The target is a pyridoxamine 5'-phosphate oxidase N-terminal domain-containing protein from Chloroflexota.

Target sequence: MTSSTTNYFAPLEGAQFMVLTTYRANGTAVPTTVWFADAGGTLYITTNVQLKKVGRIRANPAATVAASDRVGTVQGPAIPAQARVLEPAEFPAAEAALRAKYGDLYATMTAQMDATQPPNSRIFIAVTPP

Starting minibinder, 76 residues: SGESDVESDLRFEKRGFRAVLAGLRAEYPELRRELAREEANPGSARSRARIRELRRQLRRIAYRLKHPEEFFWPMN

Structure prediction before any mutation:
Amino acid sequence: MTSSTTNYFAPLEGAQFMVLTTYRANGTAVPTTVWFADAGGTLYITTNVQLKKVGRIRANPAATVAASDRVGTVQGPAIPAQARVLEPAEFPAAEAALRAKYGDLYATMTAQMDATQPPNSRIFIAVTPP
Amino acid sequence: SGESDVESDLRFEKRGFRAVLAGLRAEYPELRRELAREEANPGSARSRARIRELRRQLRRIAYRLKHPEEFFWPMN
């Protein structure tokens, strides 16, 4: 008898992008389309530390995710999740996952975006089951 | 009223994406020049492999510059 591991985020399989929904202090939902990579059932995203989603996640880790295309058109169900801003020691694993999925496009995008920013502006977020 | 958090983040992302496109525009002629140098001195397996890689990179960059919406970021 073989057993299979059920992936909580299975509805995201095959998706290039996802809509990550986070919440303002007043409860207003804020959907944003993000790159993500699933490694071992944890979703990793990357962003600039100055973006408002970082503050929203720090204040309220509740989130949802849904598969999407590059412009945020939803392609699957909204899945409850929680988000956590990673500590720097955790960044290499998150970056490796994103680089494995997006390849040279990840390297090109981050190198060019980060060139206009202060050092250490790029951070990573883990998205896990609630 | 001030700028919303969504509008602020979008403007930040657009600046970042413009930098990506500018970087690709700058890289393209550099790779063209490298390709020309390699094509002027063909013959080794290393040089032929580099020529193939440069041609592949140039096609990828040209496609991205023509179709930026297909890789326009959702990295925010």
């Amino acid at each position: 008898m073989t057993s299979s591991t059920t992936n909580y985020f299975a509805p995201l399989e095959g998706a290039q992008f996802m809509v990550l929904t986070t919440y303002r202090a007043n409860g207003t939902a804020v959907p944003t389309t993000v790159w993500f990579a699933d490694a071992g059932g944890t979703l990793y995203i990357t962003t600039n530390v100055q973006l408002k989603k970082v503050g929203r996640i720090r204040a309220n880790p509740a989130a949802t995710v849904a598969a999407s295309d590059r412009v945020g058109t939803v392609q699957g169900p909204a899945i409850p999740a929680q988000a956590r801003v990673l500590e720097p020691a955790e960044f290499p694993a998150a970056e490796a996952a994103l680089r494995a999925k997006y390849g040279d496009l990840y390297a090109t995008m981050t190198a060019q975006m980060d060139a206009t920013q202060p050092p250490n502006s790029r951070i990573f977020i883990a998205v896990t089951p609630p | 009223s001030g700028e919303s958090d969504v509008e602020s983040d979008l403007r930040f992302e657009k600046r970042g994406f413009r930098a990506v496109l500018a970087g690709l525009r700058a890289e393209y002629p550099e790779l063209r020049r490298e390709l020309a140098r390699e094509e002027a001195n063909p013959g080794s397996a290393r040089s032929r492999a580099r020529i193939r890689e440069l041609r592949r990179q140039l096609r990828r960059i040209a496609y991205r510059l023509k179709h930026p919406e297909e890789f326009f970021w959702p990295m925010n």

The site on the target includes a basic patch formed by Arg24, Lys52, Lys53 and Arg56, and a helix that presents Asp104 beside the nonpolar Leu105, Met109 and Met113. Strands and loops contribute Phe17, Thr33, Trp35 and Arg70. All structures and effects on binding described here are computed, and none is measured. Each mutant is compared with the parent sequence, the best design up to that point.

The first change is M75K, in the binder's third helix, where Met75 rests against target Thr110. Computed binding goes up, and the mutant becomes the parent sequence. Lys75 finds no consistent partner on the target, so the contacts do not explain the gain.

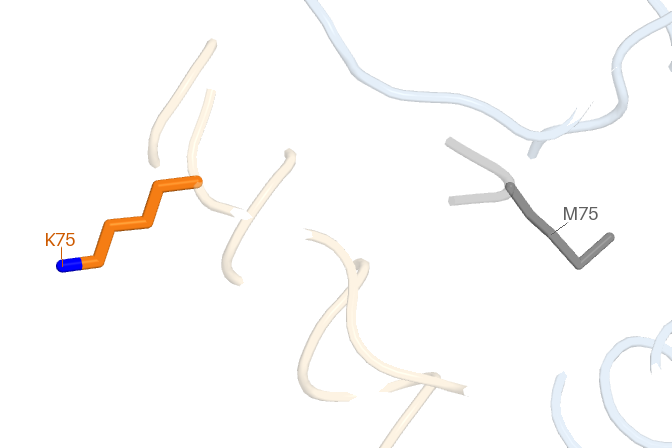
M75K with the old binder laid onto the new pose, the old side chain gray and the new one orange; target residues, blue in the close-ups, are too distant to appear here. Throughout, dashed lines are the polar contacts of just the one model drawn; the text counts only contacts that most of the models share.

R60A and W73P come together. In the binder's second helix, Arg60 forms a salt bridge with target Asp104; in its third, Trp73 lies against target Trp35. This mutant scores below the parent sequence and is dropped. Ala60 has no steady contact and Pro73 only grazes Trp35, while binder Arg64 loses its own bridge to Asp104 and binder Phe71 leaves target Met109. Either change could be responsible.

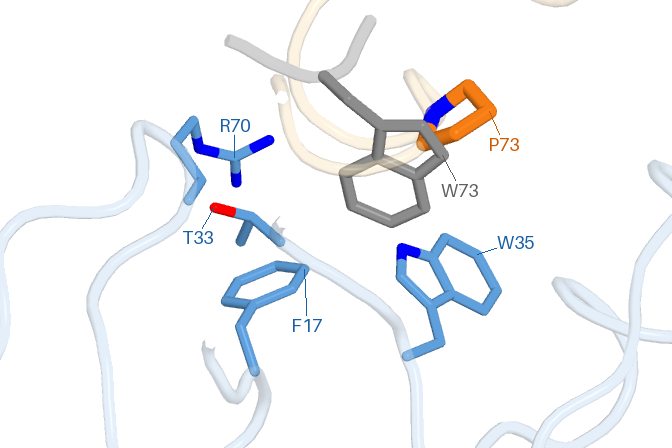
W73P with target Phe17, Thr33, Trp35 and Arg70.

R64K replaces a second-helix arginine that bridges to target Asp104, leans on Leu105 and hydrogen-bonds to Thr108. Computed binding goes down sharply, and Arg64 stays. The mutant cannot be placed on the target with confidence, so there are no new contacts to interpret. Positive charge alone appears insufficient here.

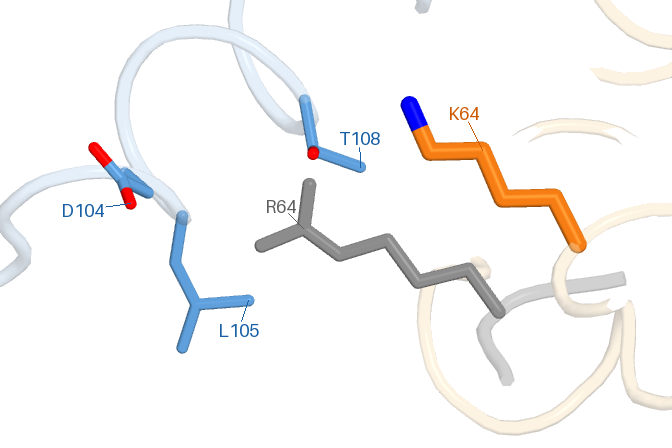
R64K beside target Asp104, Leu105 and Thr108.

R64I replaces the same arginine, together with P74L at a third-helix proline that touches target Thr33. The pair is predicted to strengthen binding and is carried forward. Ile64 settles against target Leu105, Thr108 and Met109, while Leu74 only brushes Thr33 and Val34. Binder Phe17, Leu24 and Arg60 gain contact with the target helix, although binder Asp9 and Glu13 lose polar links to target Lys53. A closer nonpolar fit along that helix may outweigh the lost polar bonds, but neither change is tested alone.

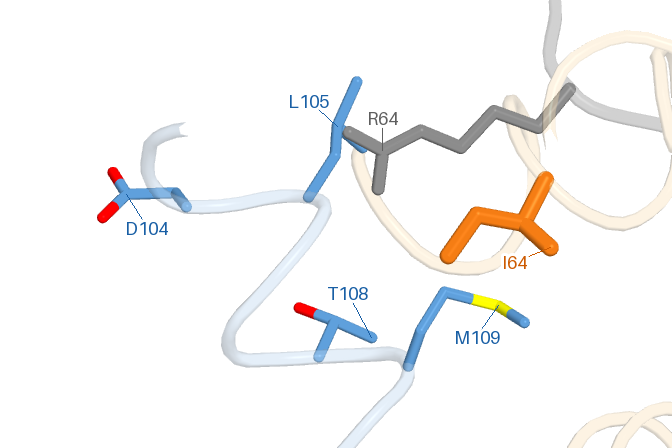
R64I among target Asp104, Leu105, Thr108 and Met109.

D9Q changes the binder's first helix, where Asp9 sits against target Leu51 and Lys52 and hydrogen-bonds to the Lys52 backbone. The mutant scores far below the parent sequence, which is retained. No reliable bound arrangement emerges. A short carboxylate is well suited to accepting a backbone hydrogen bond in basic surroundings, and the longer, neutral glutamine probably cannot reproduce that fit.

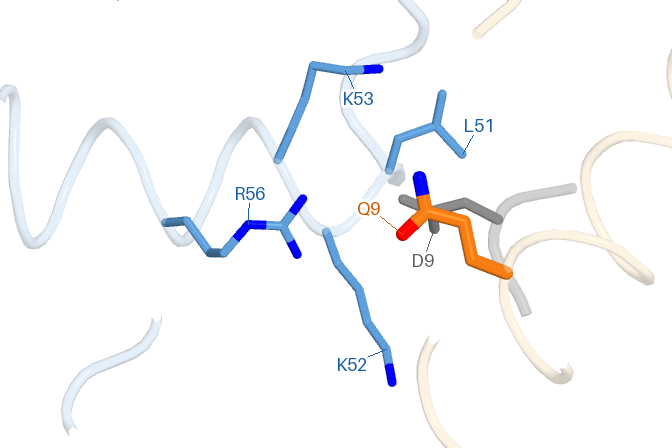
D9Q with target Leu51, Lys52, Lys53 and Arg56.

R60A returns, now with E69D. Binder Arg60 at this stage contacts target Asp104 and Leu105 and hydrogen-bonds to Thr108, while Glu69, in the binder's third helix, scarcely reaches target Arg70. Computed binding goes up by a large margin, and both changes are kept. Ala60 fits against Asp104 and Thr108, and the Asp69 backbone hydrogen-bonds to Arg70. Binder Arg56 also gains contact with target Asp104, and binder Trp73 with target Met113. A small residue at 60 may let the helices sit snugly together, though its share of the gain is unknown. The earlier R60A mutant differs in both its background and its accompanying change.

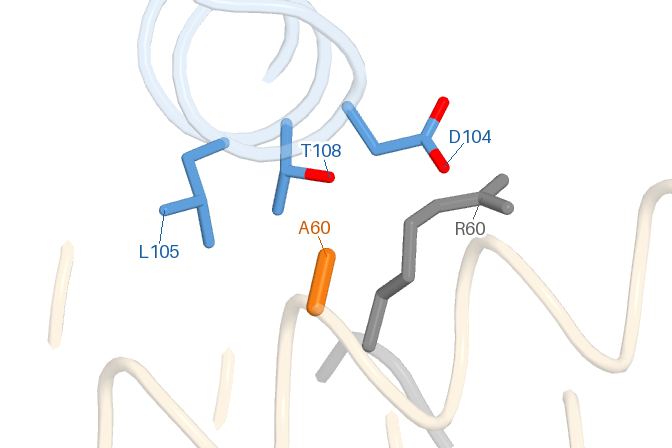
R60A facing target Asp104, Leu105 and Thr108.

D5Y is combined with K75T. Asp5, in the binder's first helix, forms salt bridges with target Arg24 and Arg56 and touches Lys52; binder Lys75 now contacts target Val71. The combination is predicted to weaken binding and is set aside. Tyr5 lies against Arg24 without the bridges, and Thr75 meets target Met113. The binder shifts, moving its Trp73 from Met113 to target Phe17, Thr33 and Arg70. Lost charge pairing is a plausible cause, but the effects cannot be separated.

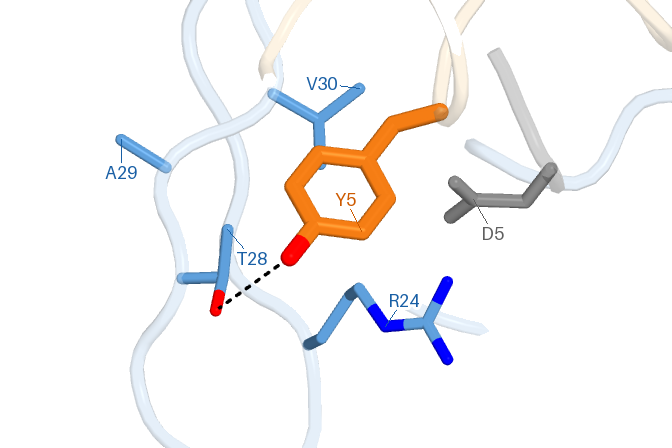
D5Y near target Arg24, Thr28, Ala29 and Val30, with the old binder laid onto the new pose.

D9Q is paired with I61Q, replacing the binder aspartate bonded to the target's Lys52 backbone and a second-helix isoleucine that skims target Thr108. Computed binding goes down steeply, and neither is kept. Gln9 retains only the contact with target Leu51, while Gln61 remains marginal. The result for D9Q alone points to position 9 as the likely cause.

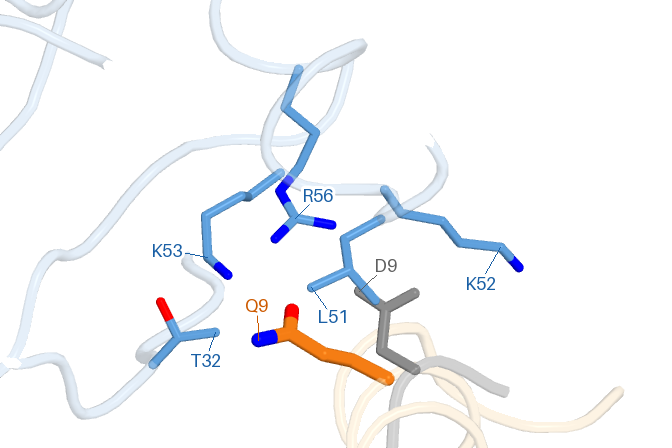
D9Q among target Thr32, Leu51, Lys52, Lys53 and Arg56.

W73P, now by itself, removes a binder ring that lies against target Trp35 and Met113. Computed binding is essentially unchanged, and the parent sequence keeps Trp73. Pro73 makes only glancing contact with target Thr33, Arg70 and Val71, which suggests that the tryptophan adds little in this background despite its size.

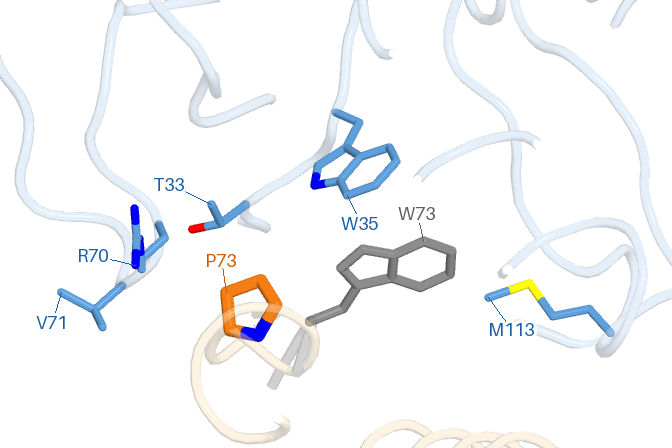
W73P with target Thr33, Trp35, Arg70, Val71 and Met113.

D9E and E27D both preserve charge in the binder's first helix. Asp9 holds the backbone of target Lys52, whereas Glu27 hardly meets target Gln112. The mutant scores far below the parent sequence and is discarded. Glu9 keeps the aspartate's contacts, including the hydrogen bond, and Asp27 stays peripheral, so the contacts leave the loss unexplained. The extra methylene at 9 might strain the fit, but E27D could also contribute.

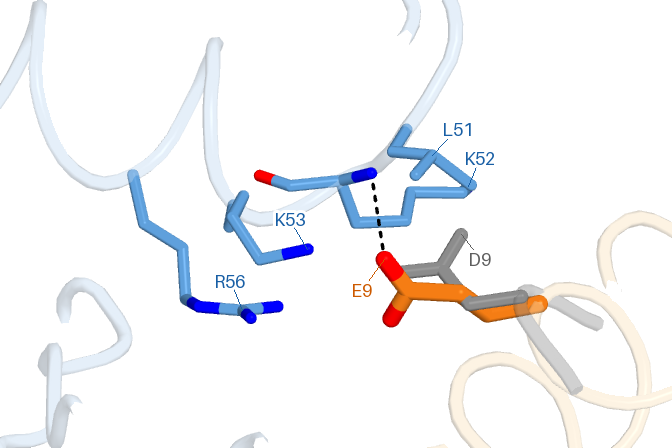
D9E beside target Leu51, Lys52, Lys53 and Arg56.

D5Q puts a neutral amide in place of the binder carboxylate that pairs with target Arg24 and Arg56. Computed binding goes down, so Asp5 remains. Gln5 still touches target Arg24 and Lys52 and hydrogen-bonds to Arg56. In this basic patch, a neutral hydrogen bond seems an incomplete substitute for salt bridges.

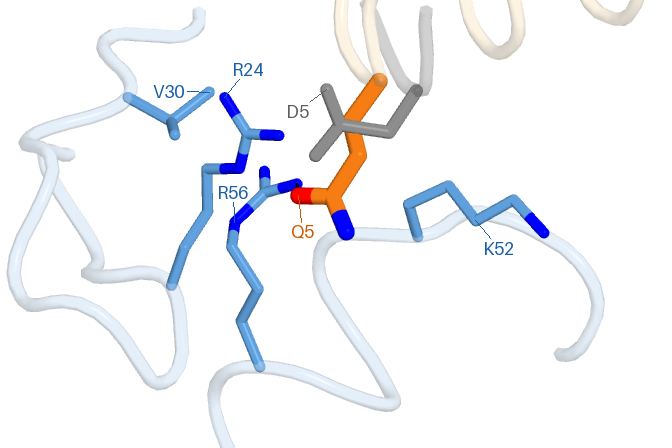
D5Q with target Arg24, Val30, Lys52 and Arg56.

V20F enlarges a valine in the binder's first helix that nestles among target Met109, Gln112 and Met113. The change is predicted to weaken binding greatly and is not retained. Phe20 reaches Met109 and Gln112 but misses Met113. Binder Phe17 also loses Met109 and binder Trp73 loses Met113, although the binder's Ala60, Leu74 and Asn76 make new contacts. The ring is probably too bulky for this spot and disturbs the packing around it.

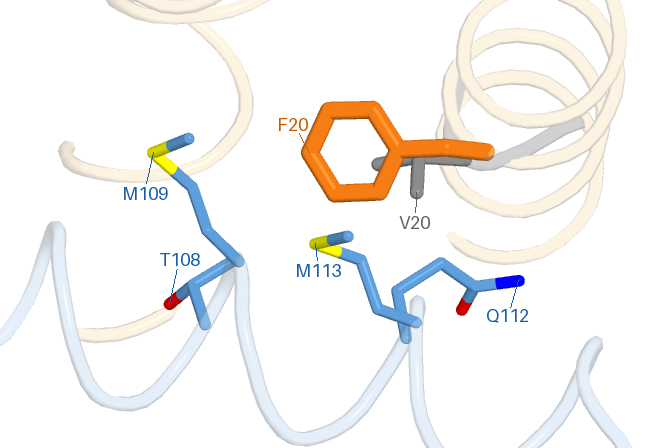
V20F against target Thr108, Met109, Gln112 and Met113.

D5L and F12I replace the binder aspartate that bridges to target Arg24 and Arg56 and a first-helix phenylalanine that covers target Asn48, Gln50 and Leu51. This mutant scores below the parent sequence and goes no further. Leu5 has no stable partner and Ile12 reaches only Leu51, though binder Asp9 gains a hydrogen bond to the target's Lys53 backbone. The missing charge, the smaller surface at 12, or both may account for the decline.

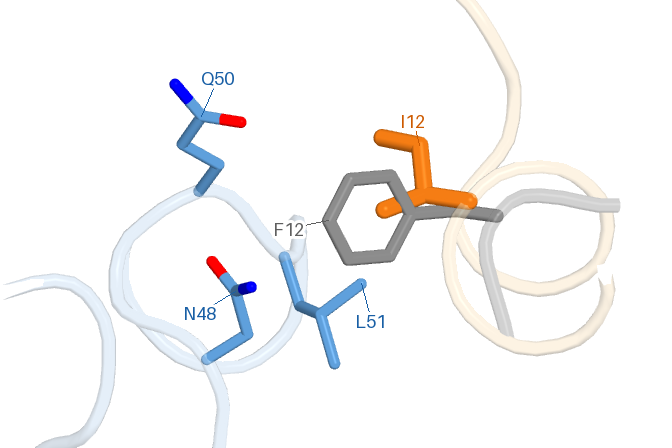
F12I beside target Asn48, Gln50 and Leu51.

D9V comes with A60S. Binder Asp9 engages target Leu51 and Lys52, and binder Ala60 sits against target Asp104 and Thr108. Computed binding goes far down, leaving the parent sequence in place. The binder shifts, with Val9 just grazing Lys52 and Ser60 keeping only Thr108. Valine's side chain cannot accept a hydrogen bond, which likely matters, although a cost from serine cannot be excluded.

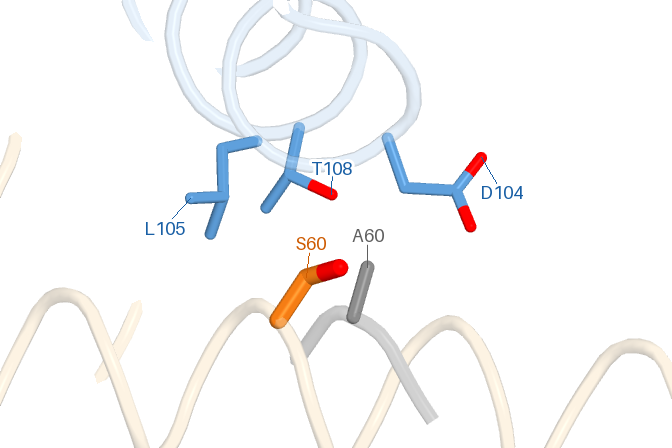
A60S with target Asp104, Leu105 and Thr108.

D9W places a large aromatic group where the binder's aspartate bonds to the backbone of target Lys52. The mutant scores far below the parent sequence and is rejected. Trp9 contacts only target Leu51, and its added nonpolar surface apparently cannot make up for the small carboxylate.

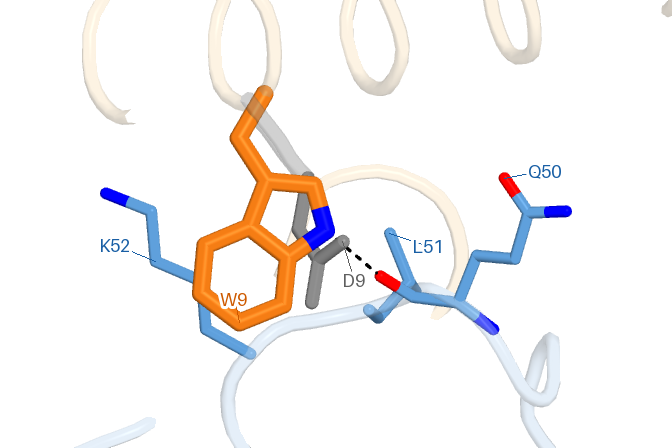
D9W near target Gln50, Leu51 and Lys52, with the old binder laid onto the new pose.

D9Q is next joined by E70Y, changing that same aspartate and a glutamate in the binder's third helix that rests on target Arg70. Together they are predicted to weaken binding severely, and both are dropped. The binder shifts, and its Phe12 loses target Gln50. Tyr70 still meets Arg70, but Gln9 touches only target Leu51. As in the other D9Q mutants, losing the aspartate is the likeliest explanation.

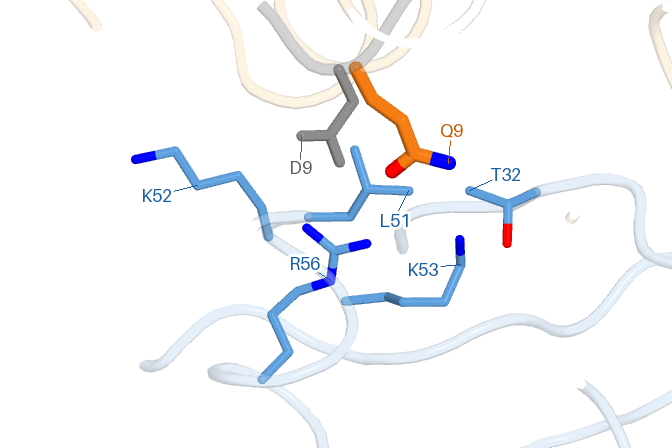
D9Q with target Thr32, Leu51, Lys52, Lys53 and Arg56.

D69N neutralizes the binder residue whose backbone hydrogen-bonds to target Arg70. The mutant scores about level with the parent sequence, which keeps Asp69. Asn69 has no lasting target contact, so neither the charge nor that bond appears essential. This hints that R60A matters more than E69D in their joint gain, without proving it.

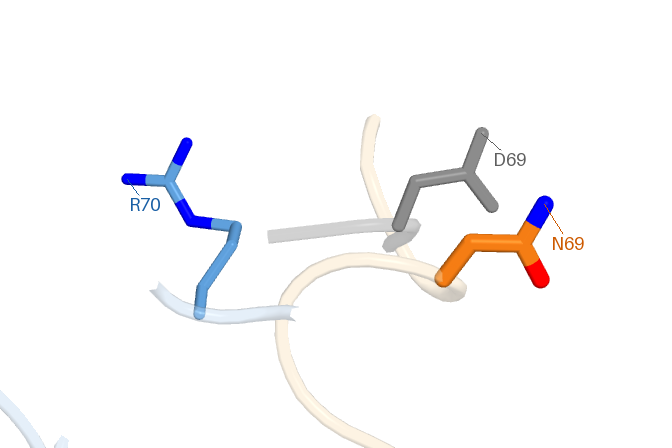
D69N beside target Arg70.

K75M restores the binder's original methionine in place of a lysine that touches target Val71. Computed binding goes up, and this becomes the parent sequence. Met75 lies against target Met113, and the binder shifts so that its Trp73 leaves Met113, meets target Phe17 and Thr33, and hydrogen-bonds to the Arg70 backbone. Packing between the methionines may help, although a similar rearrangement accompanies the decline with D5Y and K75T. Since the opposite change is favored in the starting design, the preference at 75 seems to depend on the surrounding interface.

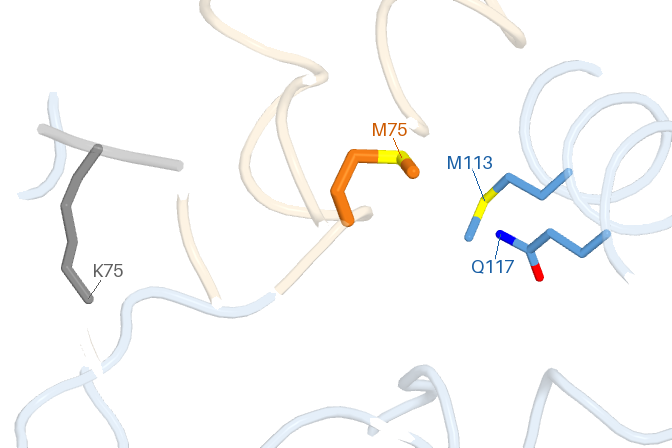
K75M near target Met113 and Gln117, with the old binder laid onto the new pose.

E70A trims a binder glutamate that now only brushes target Gln16, Phe17 and Trp35. Computed binding holds steady, and the change is not adopted. Ala70 contacts target Phe17 and Arg70, and its backbone hydrogen-bonds to Trp35. These new contacts bring no evident benefit, and the glutamate side chain seems dispensable.

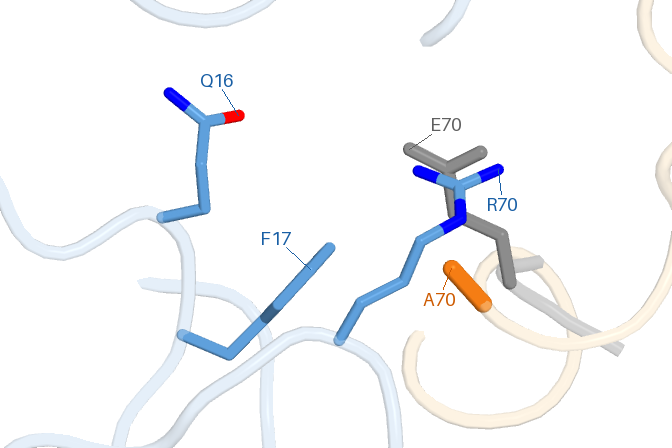
E70A with target Gln16, Phe17 and Arg70.

The best design overall is the K75M mutant, which differs from the start by R60A, R64I, E69D and P74L. Its computed binding is far above that of the starting design, and its interface is predicted with confidence.

Final sequence: SGESDVESDLRFEKRGFRAVLAGLRAEYPELRRELAREEANPGSARSRARIRELRRQLRAIAYILKHPDEFFWLMN

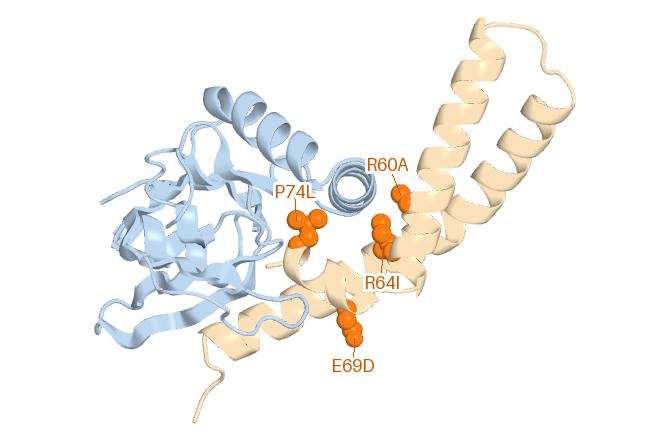
The whole final complex, with the target pale blue, the binder pale orange and the side chains that differ from the start as orange spheres.

The predictions favor a binder that brings aspartates to the target's basic patch. Binder Asp9, bonded to the backbone of target Lys52, appears especially demanding: every mutant replacing it scores far lower, including the one carrying glutamate alongside E27D. Binder Asp5 pairs with target Arg24 and Arg56, and mutants lacking its charge show a smaller but consistent predicted loss. Nearby, binder Phe12 covers target Asn48, Gln50 and Leu51, although its contribution is not isolated.

Along the target helix from Asp104 to Met113, the predictions favor compact nonpolar side chains: valine at binder position 20, alanine at 60 and isoleucine at 64, the latter two supported only by paired changes. Binder Phe17, Phe71, Leu74 and Met75 extend this nonpolar surface, and binder Arg56 supplies the salt bridge to target Asp104. Binder positions 69, 70 and 73 each tolerate the substitution tested alone, while the choice at 75 depends on context. The changes to avoid, by these predictions, are replacing Asp9, removing the charge at 5, putting a bulky ring at 20 and using lysine at 64.